# Nanobody side chains against an RloB domain-containing protein

The target, an RloB domain-containing protein: MAKRKPTNKYYFSVEGETEQWYLKWLQDLINNMEQSVCKVSIDCPVKKNPLKHAKSLTVTKKIEVYHFFDYESDDPVHVQGFQTVMDNMKKAEQLGKQIKYKSGYSNFTFDLWIILHMADCNAPYVHRKHYLIPINKFFGEKFENMDEYKHEENYKRCLNKMNLTNVIDAIERARNIMKKNQENGCIMHQYKGYQYYKENPALSAWEAIEKILSDCKLL

The starting nanobody binder, numbered sequentially: QVQLQESGGGLVQAGGSLRLSCAASEHTDSLRALGWFRQAPGKEREFVAAILPRYDTTYYADSVKGRFTISRDNAKRTQYLQMSSLKPEDTAVYYCAALKGVLGRRLPEVYDYWGQGTQVTVSS

This is the structural model for those sequences.
């Protein structure tokens, strides 16, 4: 007789459908694991503005929401966009709805997180197209560009070639990236209580994934 | 087949320090995690700390964080648990363990190899 598992709910706001497809894939992966002590329910709408997202939420108890977004470059336009997202995250916390908004950034793209499922990434890629080579190699695909890879059918097919070992390896690789940044003396920048490295690679998106797996005792 | 042997347990006064060692019969670089667990009388075995050989990443139970440090010396095939600021509630038999698999490094039931245990007693 299968044991009934409690369901834990997790909240995200993401900036693109690929992040959403990833999180839904992760939900299905965990919920199919006998070893997990929990079922997970991941709420991950595409909402580029955390403040607008928070205003639309009905919150009955304190929740944490992770926002997945990119530190795209040191270009002032990109830096302003990154800071605007953090401004809206802070404003969302000030709505009086018991929301804690947490940063799930990637430098310089969520594709870094996907690469970490398959390999170490110790040197910066300077363009999105450079991720295509390891993606084609790992998934056994022949995509001509990243846009083709990110079509729904193709992206989901690739996700389904991964398993929980890949996710756990990605977390370990991400943690090591952040450890190396600290050891190398990189400056941890602060903006309205949110911390980040401007160095590529760097990311905090993995922290949300680690929390989910830890709560399920898969770590 | 890995054999593990703990040493360094004993009696210590509250606030004191103790270092546990765990010698392995073989190199452990291919293992996923090297861990320490403890079991107090009347309680279940609980996670204390782990070190992952891949990057020497460390993890700690909340109750020991900031007071205990796990480390390893690969050349000596030995892992260590440095315990500081010891409290009477740290009194337990301490076990070193090794995990081959990916899942559940905080769960004693998934660990593949175990030492015999060493007693740590913290007096008030």
């Amino acid at each position: 007789m299968a044991k009934r598992k409690p369901t834990n709910k997790y909240y995200f706001s993401v900036e693109g459908e690929t992040e959403q497809w990833y999180l839904k894939w992760l939900q299905d992966l965990i919920n199919n694991m006998e070893q997990s002590v929990c079922k997970v329910s991941i709420d991950c709408p595409v909402k580029k503005n955390p403040l607008k997202h928070a205003k639309s939420l009905t919150v009955t108890k304190k929740i944490e929401v992770y926002h997945f977004f990119d530190y795209e470059s040191d270009d002032p336009v990109h830096v302003q966009g990154f800071q605007t997202v953090m401004d809206n995250m802070k404003k969302a916390e000030q709505l009086g709805k018991q929301i804690k908004y947490k940063s799930g950034y990637s430098n310089f793209t969520f594709d870094l997180w996907i690469i970490l499922h398959m390999a170490d990434c110790n040197a910066p890629y300077v363009h999105r197209k450079h991720y295509l080579i390891p993606i084609n190699k790992f998934f056994g695909e022949k995509f001509e560009n990243m846009d083709e890879y990110k079509h729904e059918e193709n992206y989901k097919r690739c996700l389904n070639k991964m398993n929980l070992t890949n996710v756990i390896d990605a977390i370990e690789r991400a943690r090591n990236i952040m450890k190396k940044n600290q050891e190398n003396g990189c400056i941890m920048h602060q903006y309205k209580g949110y911390q980040y490295y401007k160095e590529n690679p760097a990311l905090s998106a993995w922290e949300a994934i680690e929390k989910i797996l830890s709560d399920c005792k898969l770590l | 087949q890995v054999q593990l042997q703990e040493s360094g347990g004993g009696l210590v006064q509250a606030g004191g320090s103790l270092r546990l060692s765990c010698a392995a019969s073989e190199h452990t670089d291919s293992l996923r995690a090297l861990g320490w667990f403890r079991q107090a009388p009347g309680k279940e075995r609980e996670f204390v700390a782990a070190i992952l050989p891949r990057y020497d990443t460390t993890y700690y139970a909340d109750s020991v964080k900031g007071r205990f440090t796990i480390s390893r010396d690969n050349a000596k095939r030995t892992q260590y648990l440095q315990m500081s600021s010891l409290k009477p509630e740290d009194t337990a038999v301490y076990y070193c363990a090794a995990l081959k698999g990916v899942l559940g490094r905080r769960l004693p039931e998934v660990y593949d190899y175990w030492g015999q245990g060493t007693q740590v007693t913290v007096s008030s």

All structures and outcomes described here were computed predictions, and none was tested experimentally.

## The CDR2 and CDR3 contact patches

The first variant was Arg54Ser/Leu103Pro. In the binder's CDR2, Arg54 formed a salt bridge with target Asp169, near the like-charged Arg173. In CDR3, Leu103 rested against target Gln35, Leu164 and Leu218.

Computed against the starting design, the initial reference, the pair was strongly negative for binding. No reliable pose emerged. Serine removed a charge and proline restricted the backbone, so either could have undone an anchor.

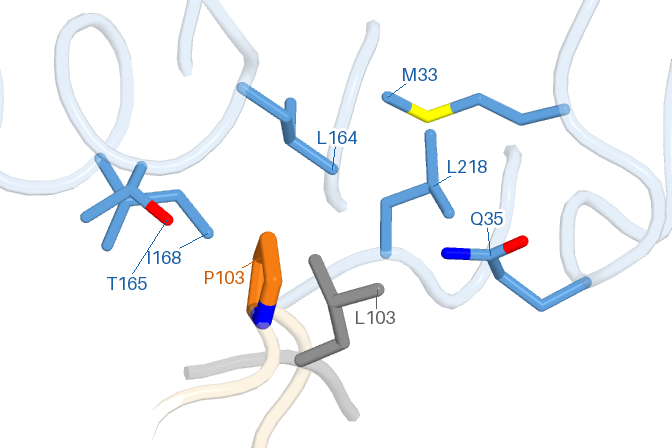
Leu103Pro near target Gln35, Leu164 and Leu218, with the old side chain gray, the new one orange and target residues blue. These views use one predicted model apiece and draw its polar contacts as dashes; the text follows the consensus of the predictions, so the two can differ.

Tyr55Ile/Thr57Ile/Leu99Ala came next. Binder Tyr55 hydrogen-bonded to target Asp120, lay against Glu172, Arg173 and Asn176, and bonded through its backbone to Lys179. Binder Thr57 touched target Arg175, while Leu99 had no steady partner.

This variant was predicted to bind worse than the reference. The binder adopted another pose, with Ile55 against target Gln35 and Leu218, Ile57 against target Leu164 and Thr165, and Ala99 still unengaged. Losing tyrosine's ring and hydroxyl may have released CDR2, although the mutations were not separated.

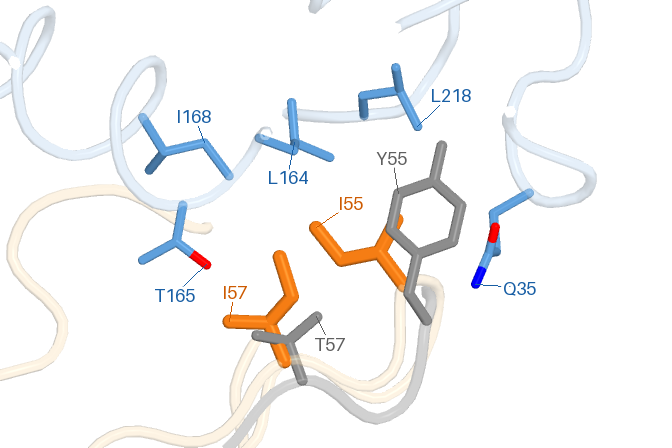
Tyr55Ile and Thr57Ile near target Gln35, Leu164, Thr165 and Leu218, with the old binder laid onto the new pose.

Val102His changed a single CDR3 residue, which sat against target Thr165 and Ile168.

Applied to the reference, it was predicted to be highly detrimental to binding. His102 still touched Thr165 but lost Ile168. This helical surface apparently suited a compact, nonpolar side chain better than a larger, polar ring.

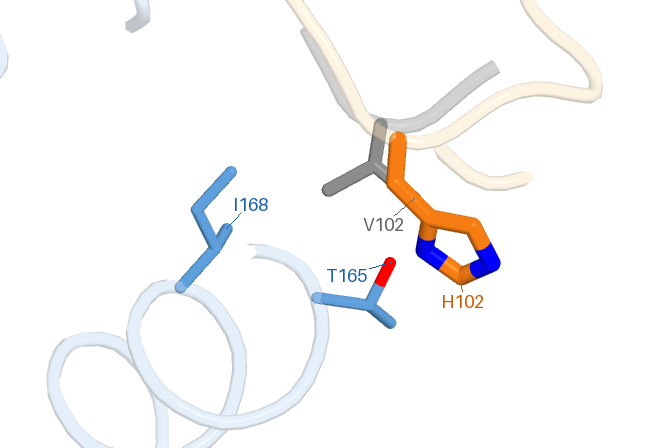
Val102His beside target Thr165 and Ile168.

Tyr55Glu/Arg106Lys replaced the binder tyrosine that spanned target Asp120 and the helix around Glu172, along with an arginine that only grazed target Leu219.

In predicted binding, the advantage went to the reference by a wide margin. The variant could not be placed with confidence. Glutamate may have been repelled by target Asp120 and Glu172, but a cost from the lysine could not be excluded.

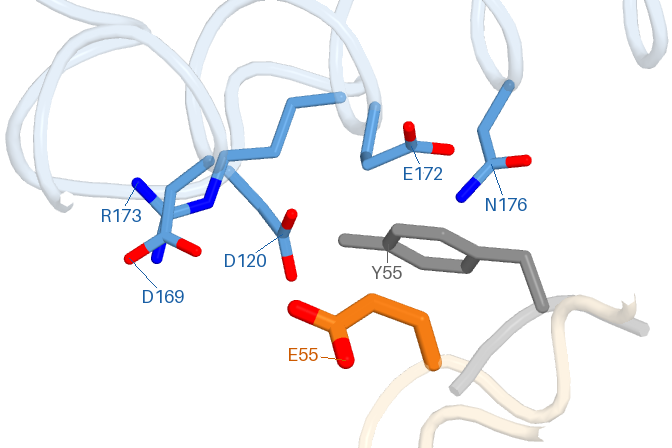
Tyr55Glu among target Asp120, Asp169, Glu172, Arg173 and Asn176.

## Around the target's C-terminus and Arg175

Leu107Arg altered a CDR3 leucine that leaned on target Lys217.

In the modelled complex, this was an affinity-enhancing change, and the variant became the reference. Arg107 kept the Lys217 contact and added hydrogen bonds to the backbones of target Gln35 and Lys217. Arginine beside lysine might seem unfavorable, but its hydrocarbon stem could pack much as leucine had, while its tip donated hydrogen bonds to carbonyl oxygens. That combination likely explained the gain.

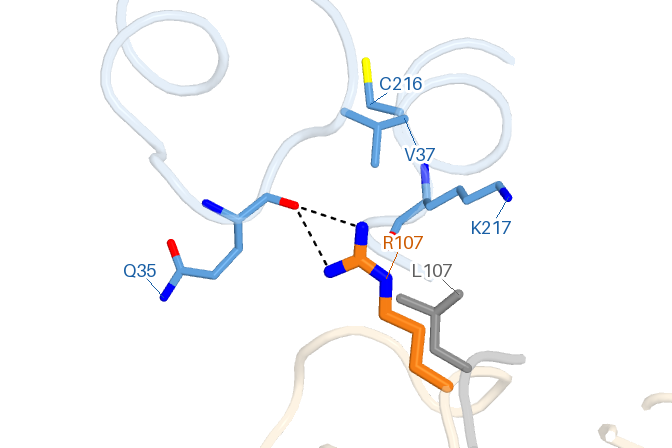
Leu107Arg with target Gln35, Val37, Cys216 and Lys217.

In Tyr59Leu/Arg105Tyr/Arg107Ser, the binder gave up Tyr59, which touched and hydrogen-bonded to target Arg175, and Arg105, which lay against target Leu219. It also exchanged the arginine linking target Gln35 and Lys217.

Scoring suggested much poorer predicted binding than the reference. Leu59 and Tyr105 kept their neighbors, but the hydrogen bond to Arg175 disappeared, and Ser107 retained only the bond to the Lys217 backbone. New packing of binder Tyr55 against target Asp120, and of binder Arg106 against Leu219, did not compensate. Serine's short reach was one plausible cause.

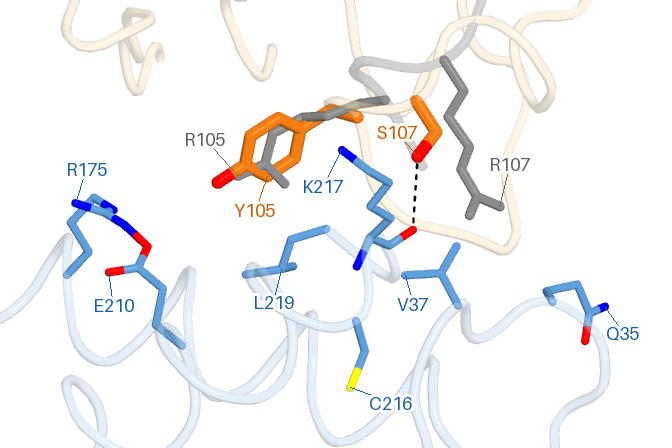
Arg107Ser and Arg105Tyr near target Gln35, Lys217 and Leu219.

Thr57Val/Leu103Ile/Arg105Leu involved both loops. In the reference, binder Thr57 merely brushed target Arg175, Leu103 met target Gln35 and Leu164, and Arg105 met target Leu219.

Computed against the reference, the trio was positive for binding and was carried forward. Val57 settled against Arg175, Ile103 kept Leu164 but left Gln35, and Leu105 stayed on Leu219. The backbone of binder Thr58 gained a hydrogen bond to Arg175, while binder Tyr59 moved its hydrogen bond from Arg175 to target Glu210 and packed there. Nonpolar side chains plausibly suited these packing roles, though no single mutation could be credited.

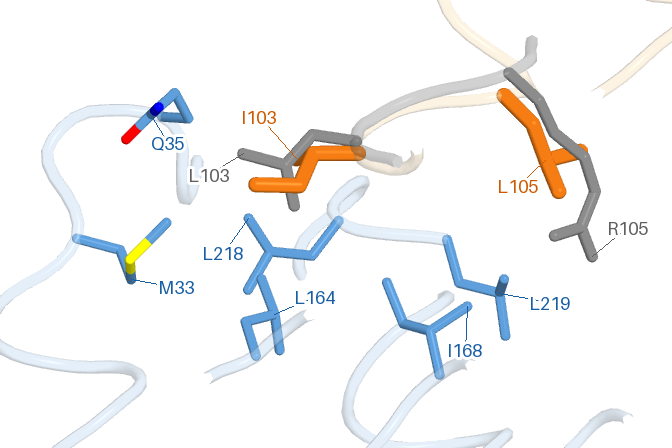
Leu103Ile and Arg105Leu near target Gln35, Leu164, Leu218 and Leu219.

Val57Thr/Ile103Leu/Arg107Leu restored three starting residues. Binder Val57 had touched target Arg175, Ile103 had touched target Leu164, and Arg107 had bonded to target Gln35 and Lys217.

This variant was expected to bind far worse than the reference. All three positions kept their packing partners, but the hydrogen bonds from 107 vanished. Binder Tyr59 and Val102 also lost their packing with target Glu210 and Ile168, respectively, and binder Arg106 lost a hydrogen bond to target Ser214. Given its earlier effect alone, Arg107 likely accounted for part of the difference.

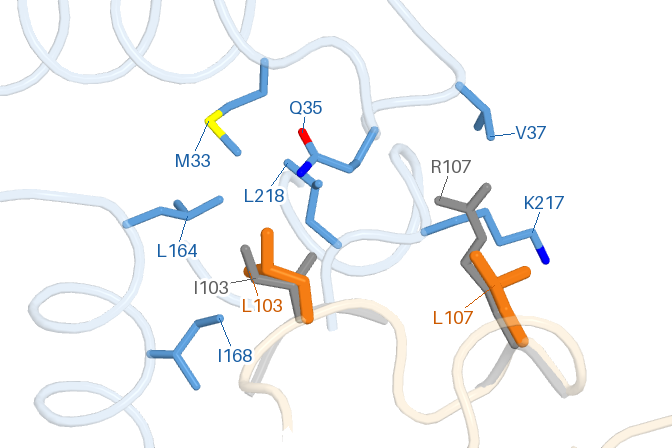
Ile103Leu and Arg107Leu near target Gln35, Leu164 and Lys217.

## CDR1 beside the interface

Ser30Gly/Ala33Val changed two binder residues that made no lasting contact with the target.

Applied to the reference, the pair was predicted to be beneficial for binding, and both mutations were kept. Neither new residue engaged the target steadily, so contacts did not explain the gain. An effect on loop shape was possible, since the two flanked binder Arg32, which formed salt bridges with target Asp169 and Glu172.

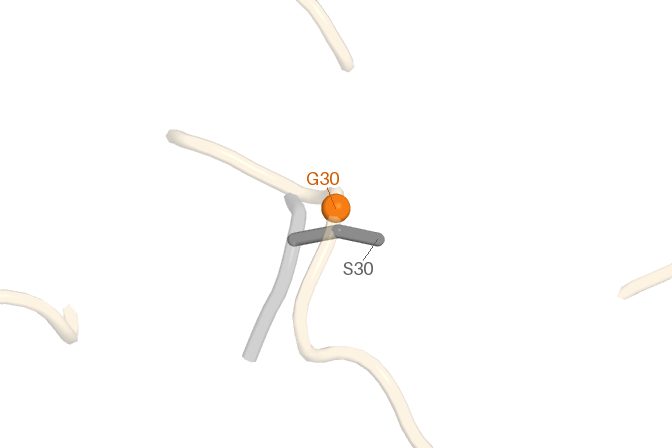
Ser30Gly, with no target residue close enough to be drawn.

## The Glu172 helix and the CDR3 patch

Leu52Ser replaced a CDR2 leucine that rested against target Glu172.

In predicted binding, variant and reference roughly tied, and the reference stayed. Binder Ser52 and Tyr59 both gained hydrogen bonds to Glu172. However, binder Arg54 lost the salt bridge and packing it had by then formed with that glutamate, and Tyr59 lost its bond to target Glu210. The exchanges apparently cancelled, so new hydrogen bonds brought no net gain.

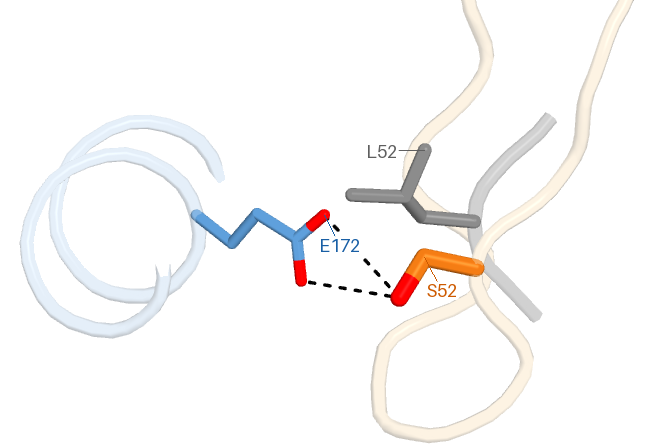
Leu52Ser beside target Glu172.

Leu52Gly/Val57Thr/Arg107Leu followed. Binder Leu52 and Val57 both touched target Glu172, with Val57 also meeting target Arg175. Binder Arg107 bonded to the target's Gln35 backbone and lay along Lys217.

Relative to the reference, this was predicted to be a strongly affinity-reducing change. No dependable pose was found. Leucine could not supply arginine's hydrogen bond, and glycine may have loosened CDR2, but their shares remained unknown.

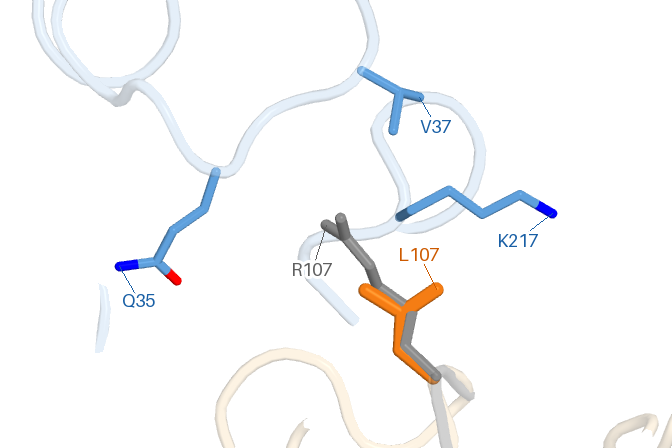
Arg107Leu near target Gln35, Val37 and Lys217, with the variant laid onto the earlier design's pose.

Tyr55Arg changed only the binder tyrosine that bonded to target Asp120 and Lys179 and covered Glu172, Arg173 and Asn176.

Scoring suggested poorer predicted binding than the reference. Arg55 preserved the packing and the backbone bond and formed salt bridges with Asp120 and Glu172, but it sat near the positive Arg173. Binder Arg54 meanwhile lost its bridges to target Asp169 and Glu172. Crowding of positive charges may have outweighed the gains, which included contacts from binder Tyr59 to target Arg175 and from binder Ile103 to target Ile168.

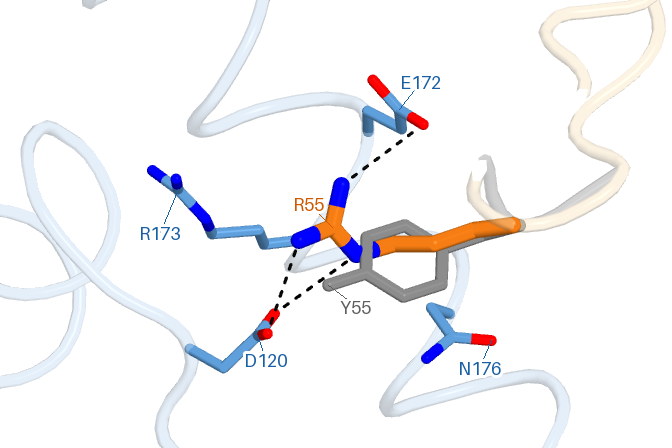
Tyr55Arg among target Asp120, Glu172, Arg173 and Asn176.

In Leu52Arg/Arg54Gln/Gly104His, the outgoing Leu52 touched target Glu172, and Arg54 paired with target Asp169 and Glu172. Binder Gly104 shared a backbone-to-backbone hydrogen bond with target Leu218.

Computed against the reference, the set was strongly negative for binding. It yielded no trustworthy pose. Glutamine could not form salt bridges, arginine at 52 may have been poorly placed to replace them, and histidine may have obstructed the close backbone approach that glycine allowed.

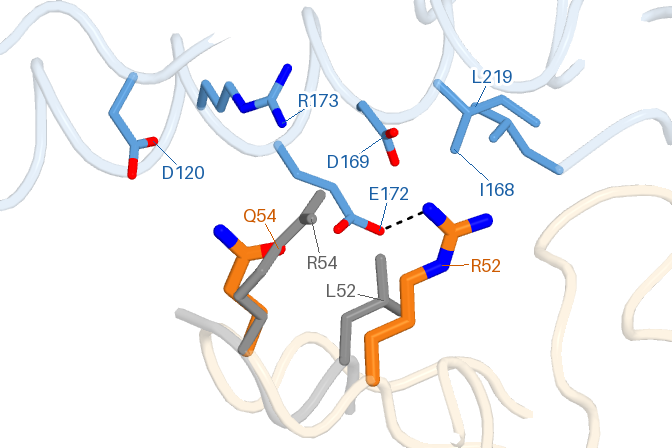
Arg54Gln and Leu52Arg near target Asp169, Glu172 and Arg173.

Leu52Gly/Ile103Leu/Arg107Leu altered the binder leucine on target Glu172, the isoleucine against target Leu164 and Leu218, and the arginine reaching target Gln35 and Lys217.

This variant was predicted to bind much worse than the reference. In a different pose, Gly52 only skimmed target Thr165, Leu103 moved to target Phe139, Lys161 and Met162, and Leu107 had no steady partner. Weakening both loops together may have let the binder slip from its site.

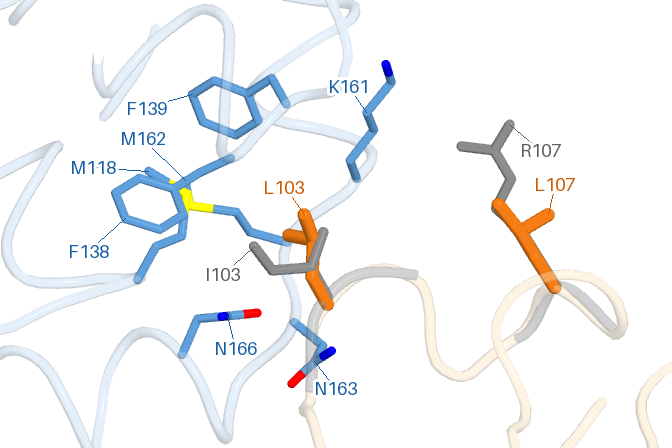
Ile103Leu and Arg107Leu with target Phe139, Lys161 and Met162, the old binder laid onto the new pose.

## The interface as a whole

The best design carried Ser30Gly/Ala33Val/Thr57Val/Leu103Ile/Arg105Leu/Leu107Arg. It was predicted to bind far better than the start, with a confidently modelled interface.

Its sequence: QVQLQESGGGLVQAGGSLRLSCAASEHTDGLRVLGWFRQAPGKEREFVAAILPRYDVTYYADSVKGRFTISRDNAKRTQYLQMSSLKPEDTAVYYCAALKGVIGLRRPEVYDYWGQGTQVTVSS

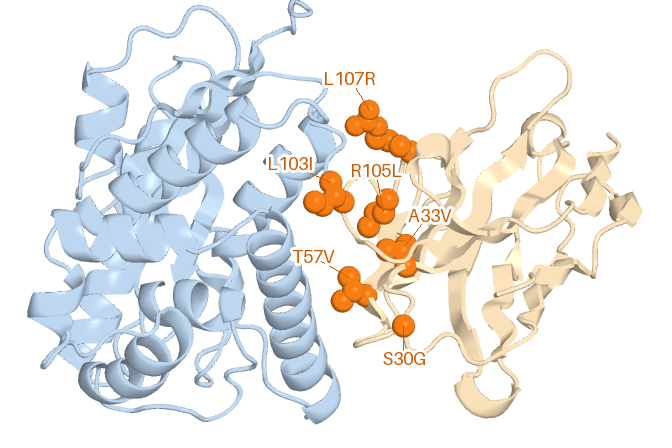
The final complex, with the target pale blue, the binder pale orange and side chains that differ from the start as orange spheres.

Along the target's helix, the predictions favored a binder with Arg32 and Arg54 facing target Asp169 and Glu172, and with Tyr55 reaching target Asp120. Binder position 52 accepted leucine or serine. Binder Val57 and the Thr58 backbone met target Arg175, and Tyr59 bonded to target Glu210. In CDR1, Gly30 and Val33 were favored as a pair.

In CDR3, the favored design set nonpolar Val102, Ile103 and Leu105 against target Ile168, Leu164, Leu218 and Leu219, with Gly104 bonded to the Leu218 backbone. Long hydrogen-bond donors completed the patch: Arg106 reached target Ser214 and the Leu219 backbone, and Arg107 reached the target's Gln35 backbone.

The predictions argued against histidine at binder position 102, arginine at 55 and leucine at 107. They also disfavored combinations that removed Arg54, Tyr55 or Arg107, including those placing proline at 103 or histidine at 104.